# Mutations in a minibinder against NapD

The target is the chaperone NapD from Amaricoccus.

Target sequence: MQSDISTPVSRRSLLGLPDEAPGHISSLIVRCRPESLDTVAACIARLRIAEVAMAATSGKIIVTLETRDEDEIVGAMGAMERMRGVVSVALVFHQTDA

Starting binder sequence: PDELFDEIARVVKESDIESAQRRIQRILNENDPEEQVRALARVAGMLAEEWLEGPGEESERIDQMLAFLYASLPRARREWERENQ

Predicted starting complex, target first:
């Protein structure tokens, strides 16, 4: 059960399973019509891989994506581009996590 | 005194976005994950106030810097949580 050997090796080797490490972290800027902001932000938040980090009343939204691969990034961007009120979606940062 | 925050806060004001991002990455890598999370959250909050206030001439630069900072937080947060069990 535990018999945990702590310092100095205890942390991760004892836990032993990193099942939620995404392979890619990305940030997008979504621009939408100001009156669509709340609706667009809510729609983005429903995407499992996406999080709305910031939203301005001017219609700018910073979105972060944590995905397994680039295909998921492209798919999410396409979905956002098709939302009513969205003017543009730009990938502004992308990093592989491993 | 929060020297890590102060150092990053100065760099985010630089006009050369790519150079600033590279320097910030180096600074973060020299510090442990807890310090990275704390400093990143503070700098992002500071810059977010400027971002929310309007479209100024530097709006695109601020967009890109915030996006970079917010992308850096998840990695640092997961590493910190891993080290704390």
């Amino acid at each position: 059960m535990q018999s945990d050997i702590s310092t100095p090796v205890s942390r991760r080797s004892l836990l032993g399973l990193p099942d939620e490490a995404p392979g890619h972290i990305s940030s997008l800027i979504v621009r939408c019509r100001p009156e669509s902001l709340d609706t667009v932000a809510a729609c983005i938040a429903r995407l499992r891989i996406a999080e709305v980090a910031m939203a301005a009343t001017s219609g700018k939204i910073i979105v972060t994506l944590e995905t397994r691969d680039e295909d998921e990034i492209v798919g999410a961007m396409g979905a956002m581009e098709r939302m009513r009120g969205v003017v543009s979606v730009a990938l502004v940062f992308h990093q592989t996590d491993a | 005194p929060d020297e890590l925050f102060d150092e990053i806060a100065r760099v985010v004001k630089e006009s050369d976005i790519e150079s600033a991002q590279r320097r910030i990455q180096r600074i973060l890598n020299e510090n442990d994950p807890e310090e990275q999370v704390r400093a990143l959250a503070r700098v992002a909050g500071m810059l977010a106030e400027e971002w929310l206030e309007g479209p100024g001439e530097e709006s695109e630069r601020i967009d890109q810097m915030l996006a970079f900072l917010y992308a850096s937080l998840p990695r640092a947060r997961r590493e910190w949580e891993r080290e704390n069990q």

All structures and binding outcomes described here are computed predictions, and none has been measured.

## Helix 4 along the target's strands

Variant 1, F68→V in the binder, is predicted to be harmful. F68 rests against target F93, and with valine the binder cannot be placed reliably. The short side chain may fail to replace the contact between the aromatic rings.

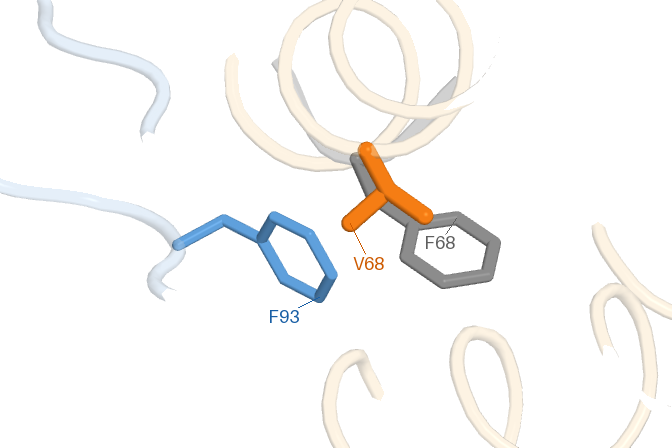
F68→V near target F93, with the old side chain in gray, the new one in orange and target residues in blue. Dashes in these pictures mark polar contacts in a single prediction; a bond that most other predictions lack is treated as absent in the text.

Variant 2 combines S59→Y and Y70→W, and predicted binding is weaker. Binder S59 grazes target K60, while Y70 lies against target A53 and M54. Both replacements add bulk, but the resulting pose is too uncertain to show whether either crowds the interface.

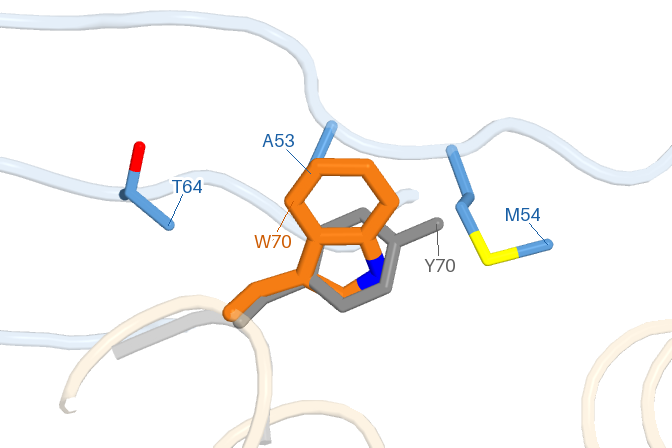
Y70→W near target A53, M54 and T64.

Variant 3, R75→Q with R78→I, is computed to be unfavorable. Binder R75 forms a salt bridge with target D97, and R78 forms one with target E66 while touching target P22. No dependable pose emerges, plausibly because neutral residues cannot maintain these charge pairs.

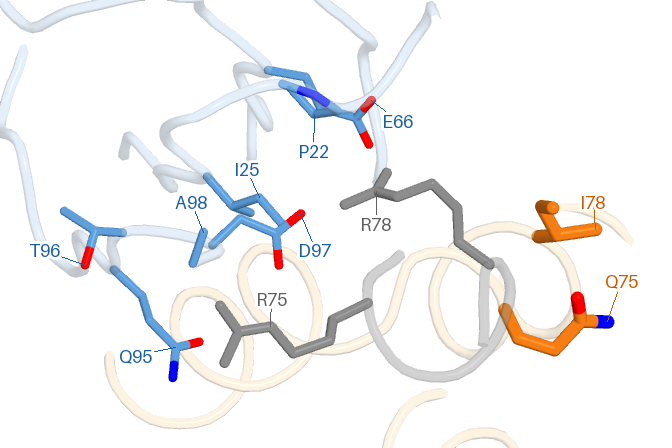
R75→Q and R78→I laid onto the earlier design's pose, near target P22, E66 and D97.

With L66→F and Y70→D, variant 4 has weaker predicted binding. Binder L66 contacts target I62, and Y70 covers target A53 and M54. A carboxylate would suit this nonpolar patch poorly, though the pose is uncertain and phenylalanine could also be responsible. The starting design remains the running best.

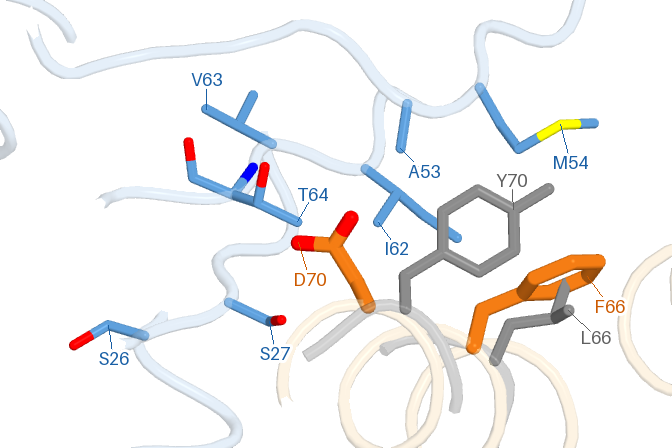
L66→F and Y70→D laid onto the earlier design's pose, near target A53, M54 and I62.

Variant 5 introduces P74→V, and predicted binding is much stronger. Proline only brushes target E66, whereas valine nestles against target I25, T64 and E66. The branched side chain probably fills this site better, and restoring a backbone NH may also steady helix 4. V74 enters the running best.

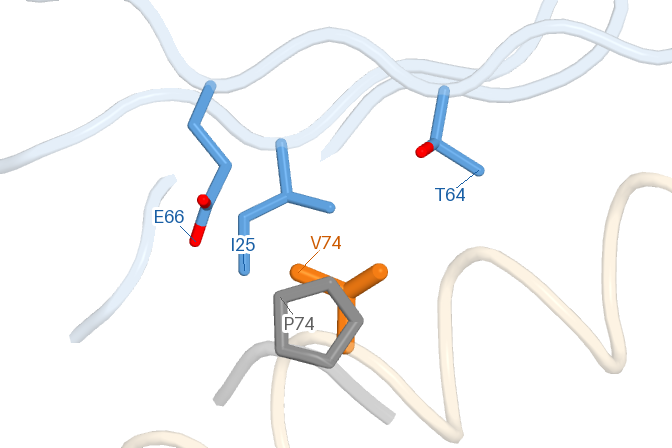
P74→V near target I25, T64 and E66.

Variant 6, E81→D, is predicted to be harmless. Neither acid makes lasting contact with the target, and a new contact between binder R78 and target I25 brings no evident benefit. E81 stays.

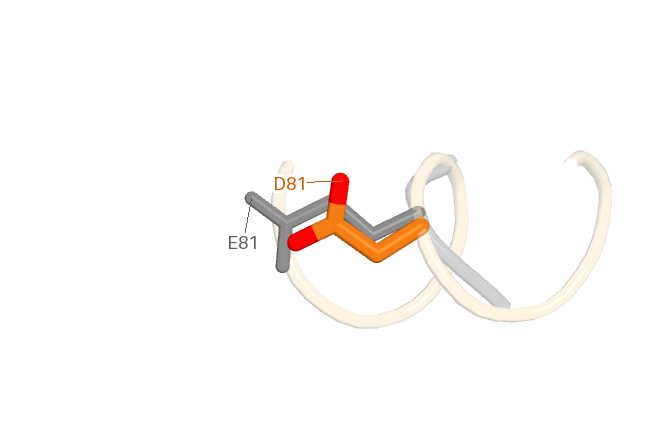
E81→D, with no target residue close enough to be drawn.

## Helix 3 and the surface around target M54

In variant 7, W51→V leaves predicted binding about the same. Tryptophan spreads over target M54, A55, A56, K60 and I62, while valine only skims M54. The contacts do not explain why so large a loss is tolerated. The mutation is not kept.

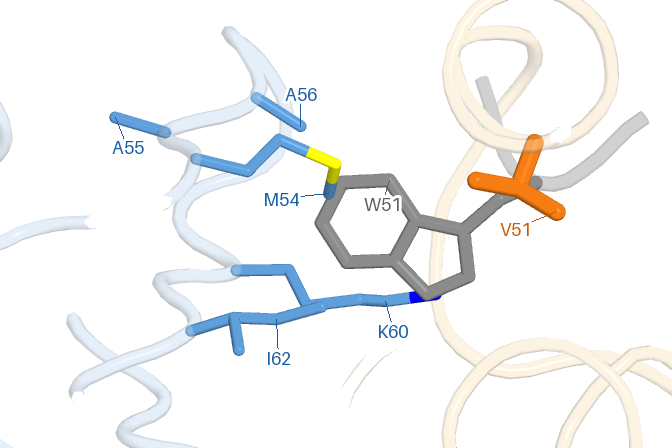
W51→V near target M54, A55, A56, K60 and I62.

Variant 8, W51→F with L52→Q, is computed to be favorable. Phenylalanine covers the same patch as tryptophan except for target A55, and glutamine gives up leucine's contacts with target M54 and A56. Elsewhere, binder L66 reaches target M54 and R78 reaches target I25. The smaller ring may let the helices settle better, but neither mutation is tested alone. Both join the running best.

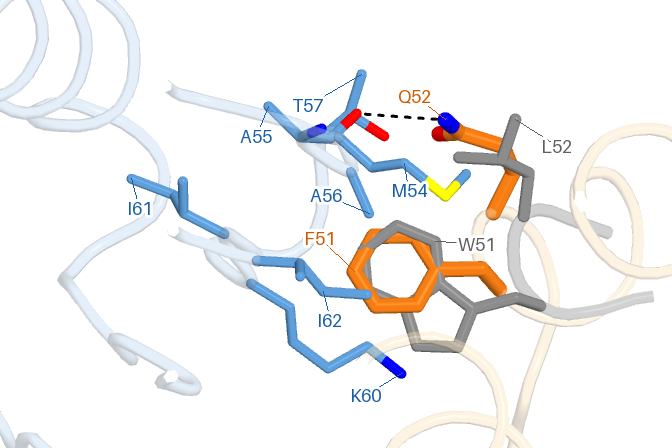
W51→F and L52→Q near target M54, A56, K60 and I62.

Variant 9 pairs F51→H with Y70→R, and predicted binding is much weaker. Histidine loses phenylalanine's hold on the target, and arginine keeps target A53 but loses M54. Binder A67 also leaves target V92, and R78 leaves target I25. Making both positions more polar may uncover too much of the patch around target M54.

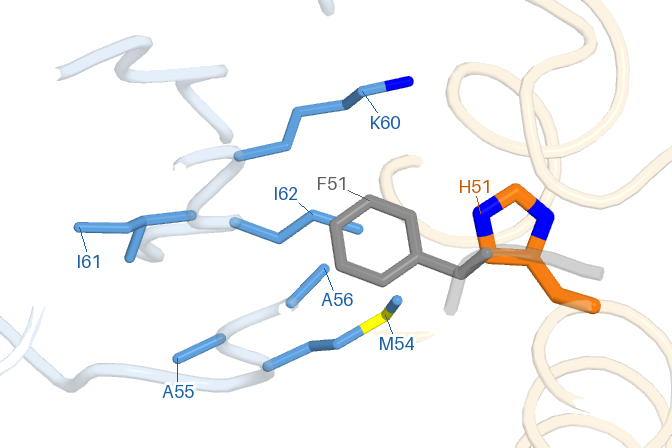
F51→H near target M54, A56, K60 and I62.

Variant 10, Q52→L with Y70→H, is computed to be neutral. Leucine regains target A56, and histidine retains target A53 and M54 while adding I62. Binder F51 gains a backbone hydrogen bond with target K60, but R78 loses target I25. The result hints that glutamine at binder position 52 is not essential. Neither mutation is adopted.

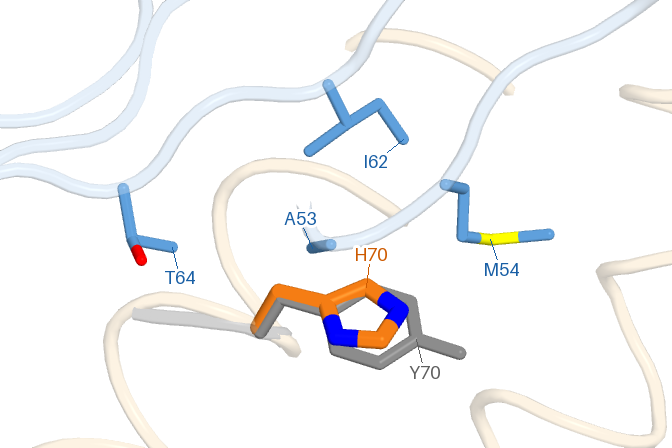
Y70→H near target A53, M54 and I62, with the old binder laid onto the new pose.

## Helix 4 and the edges of the interface

Variant 11, S72→Q with E79→Q, is predicted to be helpful. Serine has no stable target partner, but the longer Q72 hydrogen-bonds to target Q95. Binder position 79 stays clear of the target, although removing its negative charge could ease the approach to acidic target residues. Binder R77 also gains a salt bridge with target E66, and R78 gains contact with target D97. The two mutations cannot be credited separately, and both are carried forward.

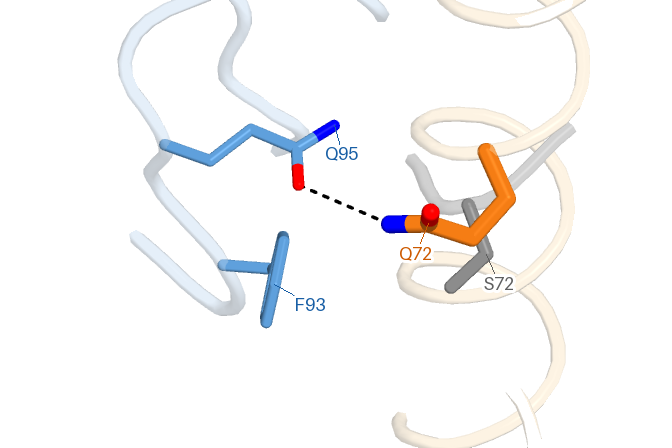
S72→Q near target F93 and Q95.

For variant 12, Q64→E with Y70→H, predicted binding is essentially unchanged. Glutamate touches target V92 as glutamine does, and histidine again adds target I62. This may offset losses elsewhere: binder A48 leaves target M54, L66 leaves target I62, and R77 loses its bridge to target E66. The running best stands.

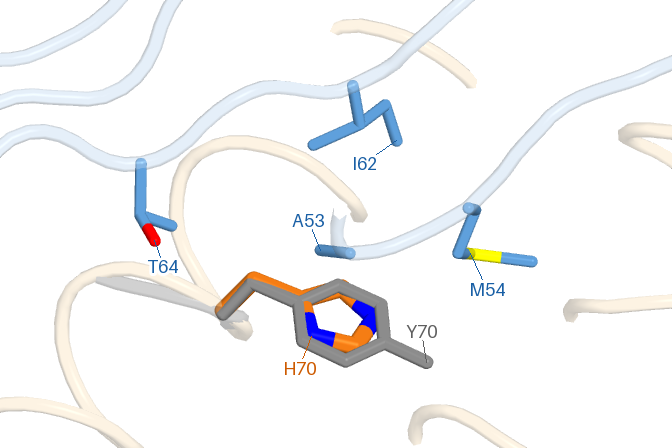
Y70→H near target A53, M54, I62 and T64.

Variant 13, L66→A with E81→A, is predicted to be harmless. A66 retains only a trace of leucine's contact with target I62, binder position 81 remains unengaged, and the bridge from binder R77 to target E66 disappears. These contacts appear dispensable here, but neither alanine is kept.

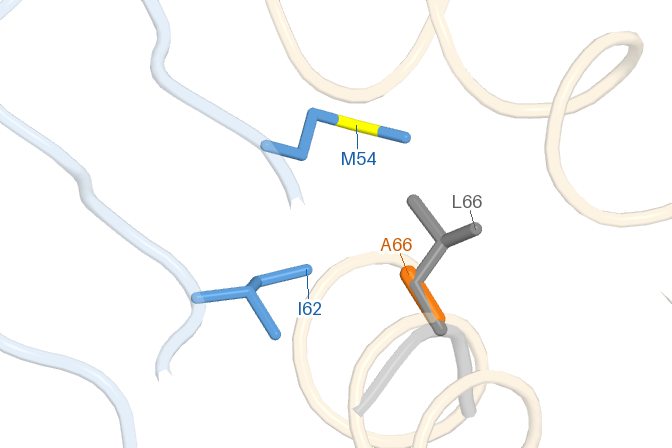
L66→A near target M54 and I62.

Variant 14 carries Q21→V and Q64→M and is computed to be neutral. Binder position 21, in helix 2, grazes target F93 before and after, and methionine takes over glutamine's contact with target V92. The added hydrophobicity finds no new partner, and the running best is unchanged.

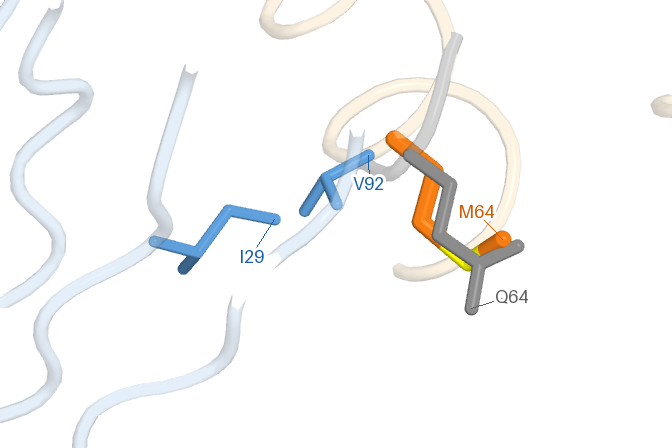
Q64→M near target I29 and V92.

With G54→E and A71→M in variant 15, predicted binding holds level. The binder's loop residue 54 loses its faint contact with target K60. Methionine replaces alanine's glancing contacts with firmer ones to target I25, F93, H94 and Q95, and binder A67 reaches target F93. There is evidently room for a longer side chain, but the pair offers no net gain and is dropped.

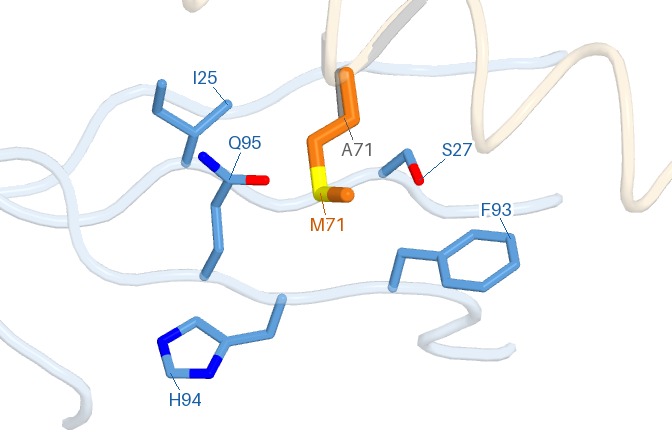
A71→M near target I25, F93, H94 and Q95.

Variant 16, D63→H with R82→V, is predicted to be harmful. Histidine touches target I29 and K60 but lacks aspartate's salt bridges to target R31 and K60, and valine gives up arginine's bridge to target D97. Binder F51 and Q52 also lose their contacts with target A55, and R77 its bridge to target E66. Lost charge pairing at both ends of helix 4 is a likely cause.

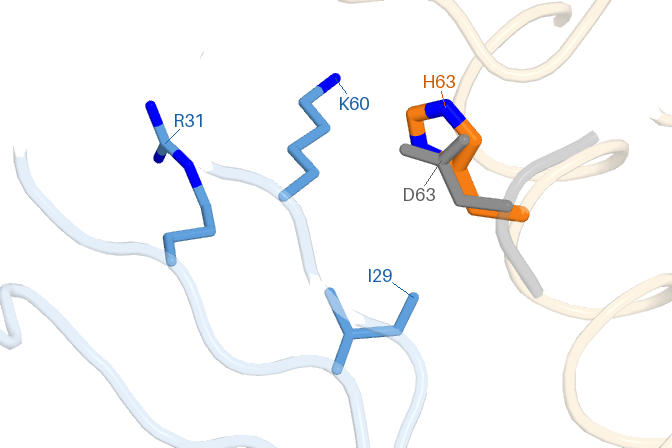
D63→H near target I29, R31 and K60.

Variant 17 makes Y70→H alone, and predicted binding is about the same. Histidine preserves the contacts with target A53 and M54 and adds I62, while binder A48 loses target M54. A smaller ring thus seems able to stand in for tyrosine, though Y70 is retained.

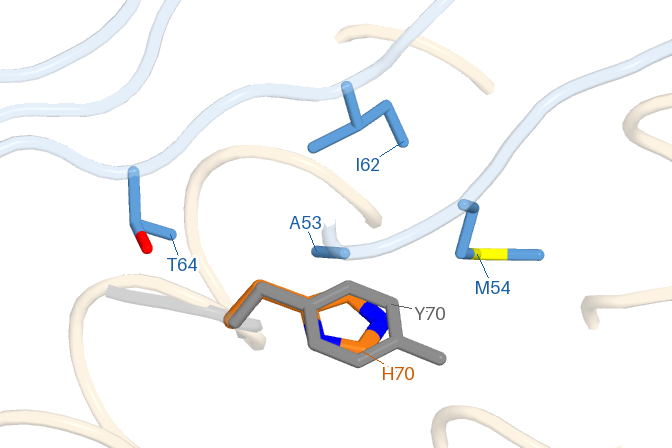
Y70→H near target A53, M54, I62 and T64.

Variant 18, A67→M with R82→Y, is computed to be unfavorable. Methionine keeps the backbone hydrogen bond to target S27 and the contact with V92, and adds side-chain contacts with target S27, I29 and I62. Tyrosine trades the salt bridge to target D97 for contact with target R12. Binder Q64 loses target V92, and R78 loses target I25 and D97. The missing bridge, crowding by methionine or both may be responsible.

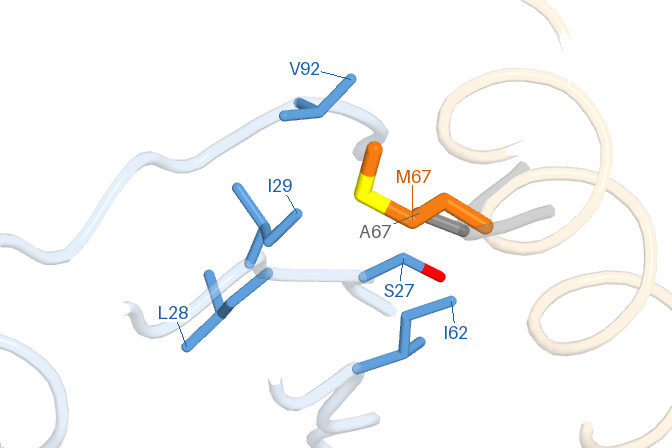
A67→M near target S27, I29, I62 and V92.

## The interface as a whole

The best design overall is variant 11, which carries W51→F, L52→Q, S72→Q, P74→V and E79→Q. Its interface is modelled with confidence, and its predicted binding is much stronger than that of the starting design.

Final binder sequence: PDELFDEIARVVKESDIESAQRRIQRILNENDPEEQVRALARVAGMLAEEFQEGPGEESERIDQMLAFLYAQLVRARRQWERENQ

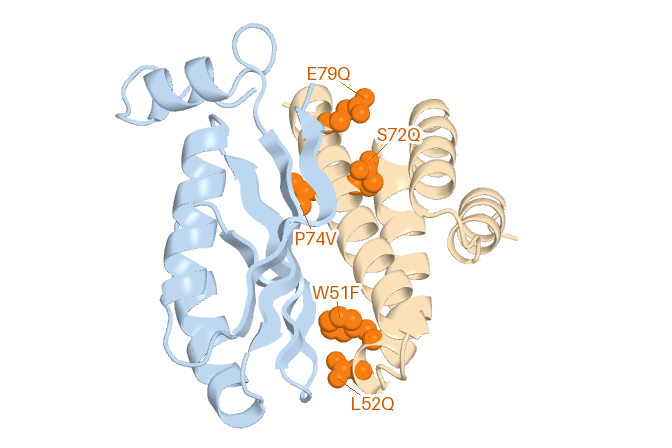
The final complex, with the target in pale blue, the binder in pale orange and side chains that differ from the start as orange spheres.

The predictions favor nonpolar contact across NapD's strands. The clearest single gain is a compact hydrophobic residue, valine, at binder position 74, facing target I25, T64 and E66. They also favor keeping binder F68 against target F93, phenylalanine at binder position 51 over target M54 and I62, and tyrosine or histidine at binder position 70 over target A53 and M54. Alanine suffices at binder position 67, whose backbone bonds to target S27.

Around this core, the models favor complementary polar groups: binder D63 opposite target R31 and K60, binder arginines toward the end of helix 4 opposite target E66 and D97, and binder Q72 reaching target Q95. Support for these comes from paired mutations, so their individual contributions are uncertain. Binder positions 64, 66 and 81 appear more tolerant.

The predictions argue against shrinking binder F68 to valine and, less directly, against placing a charge at binder position 70 or removing the charges of binder D63, R75, R78 and R82. Extra bulk and a broader contact surface do not by themselves ensure stronger predicted binding.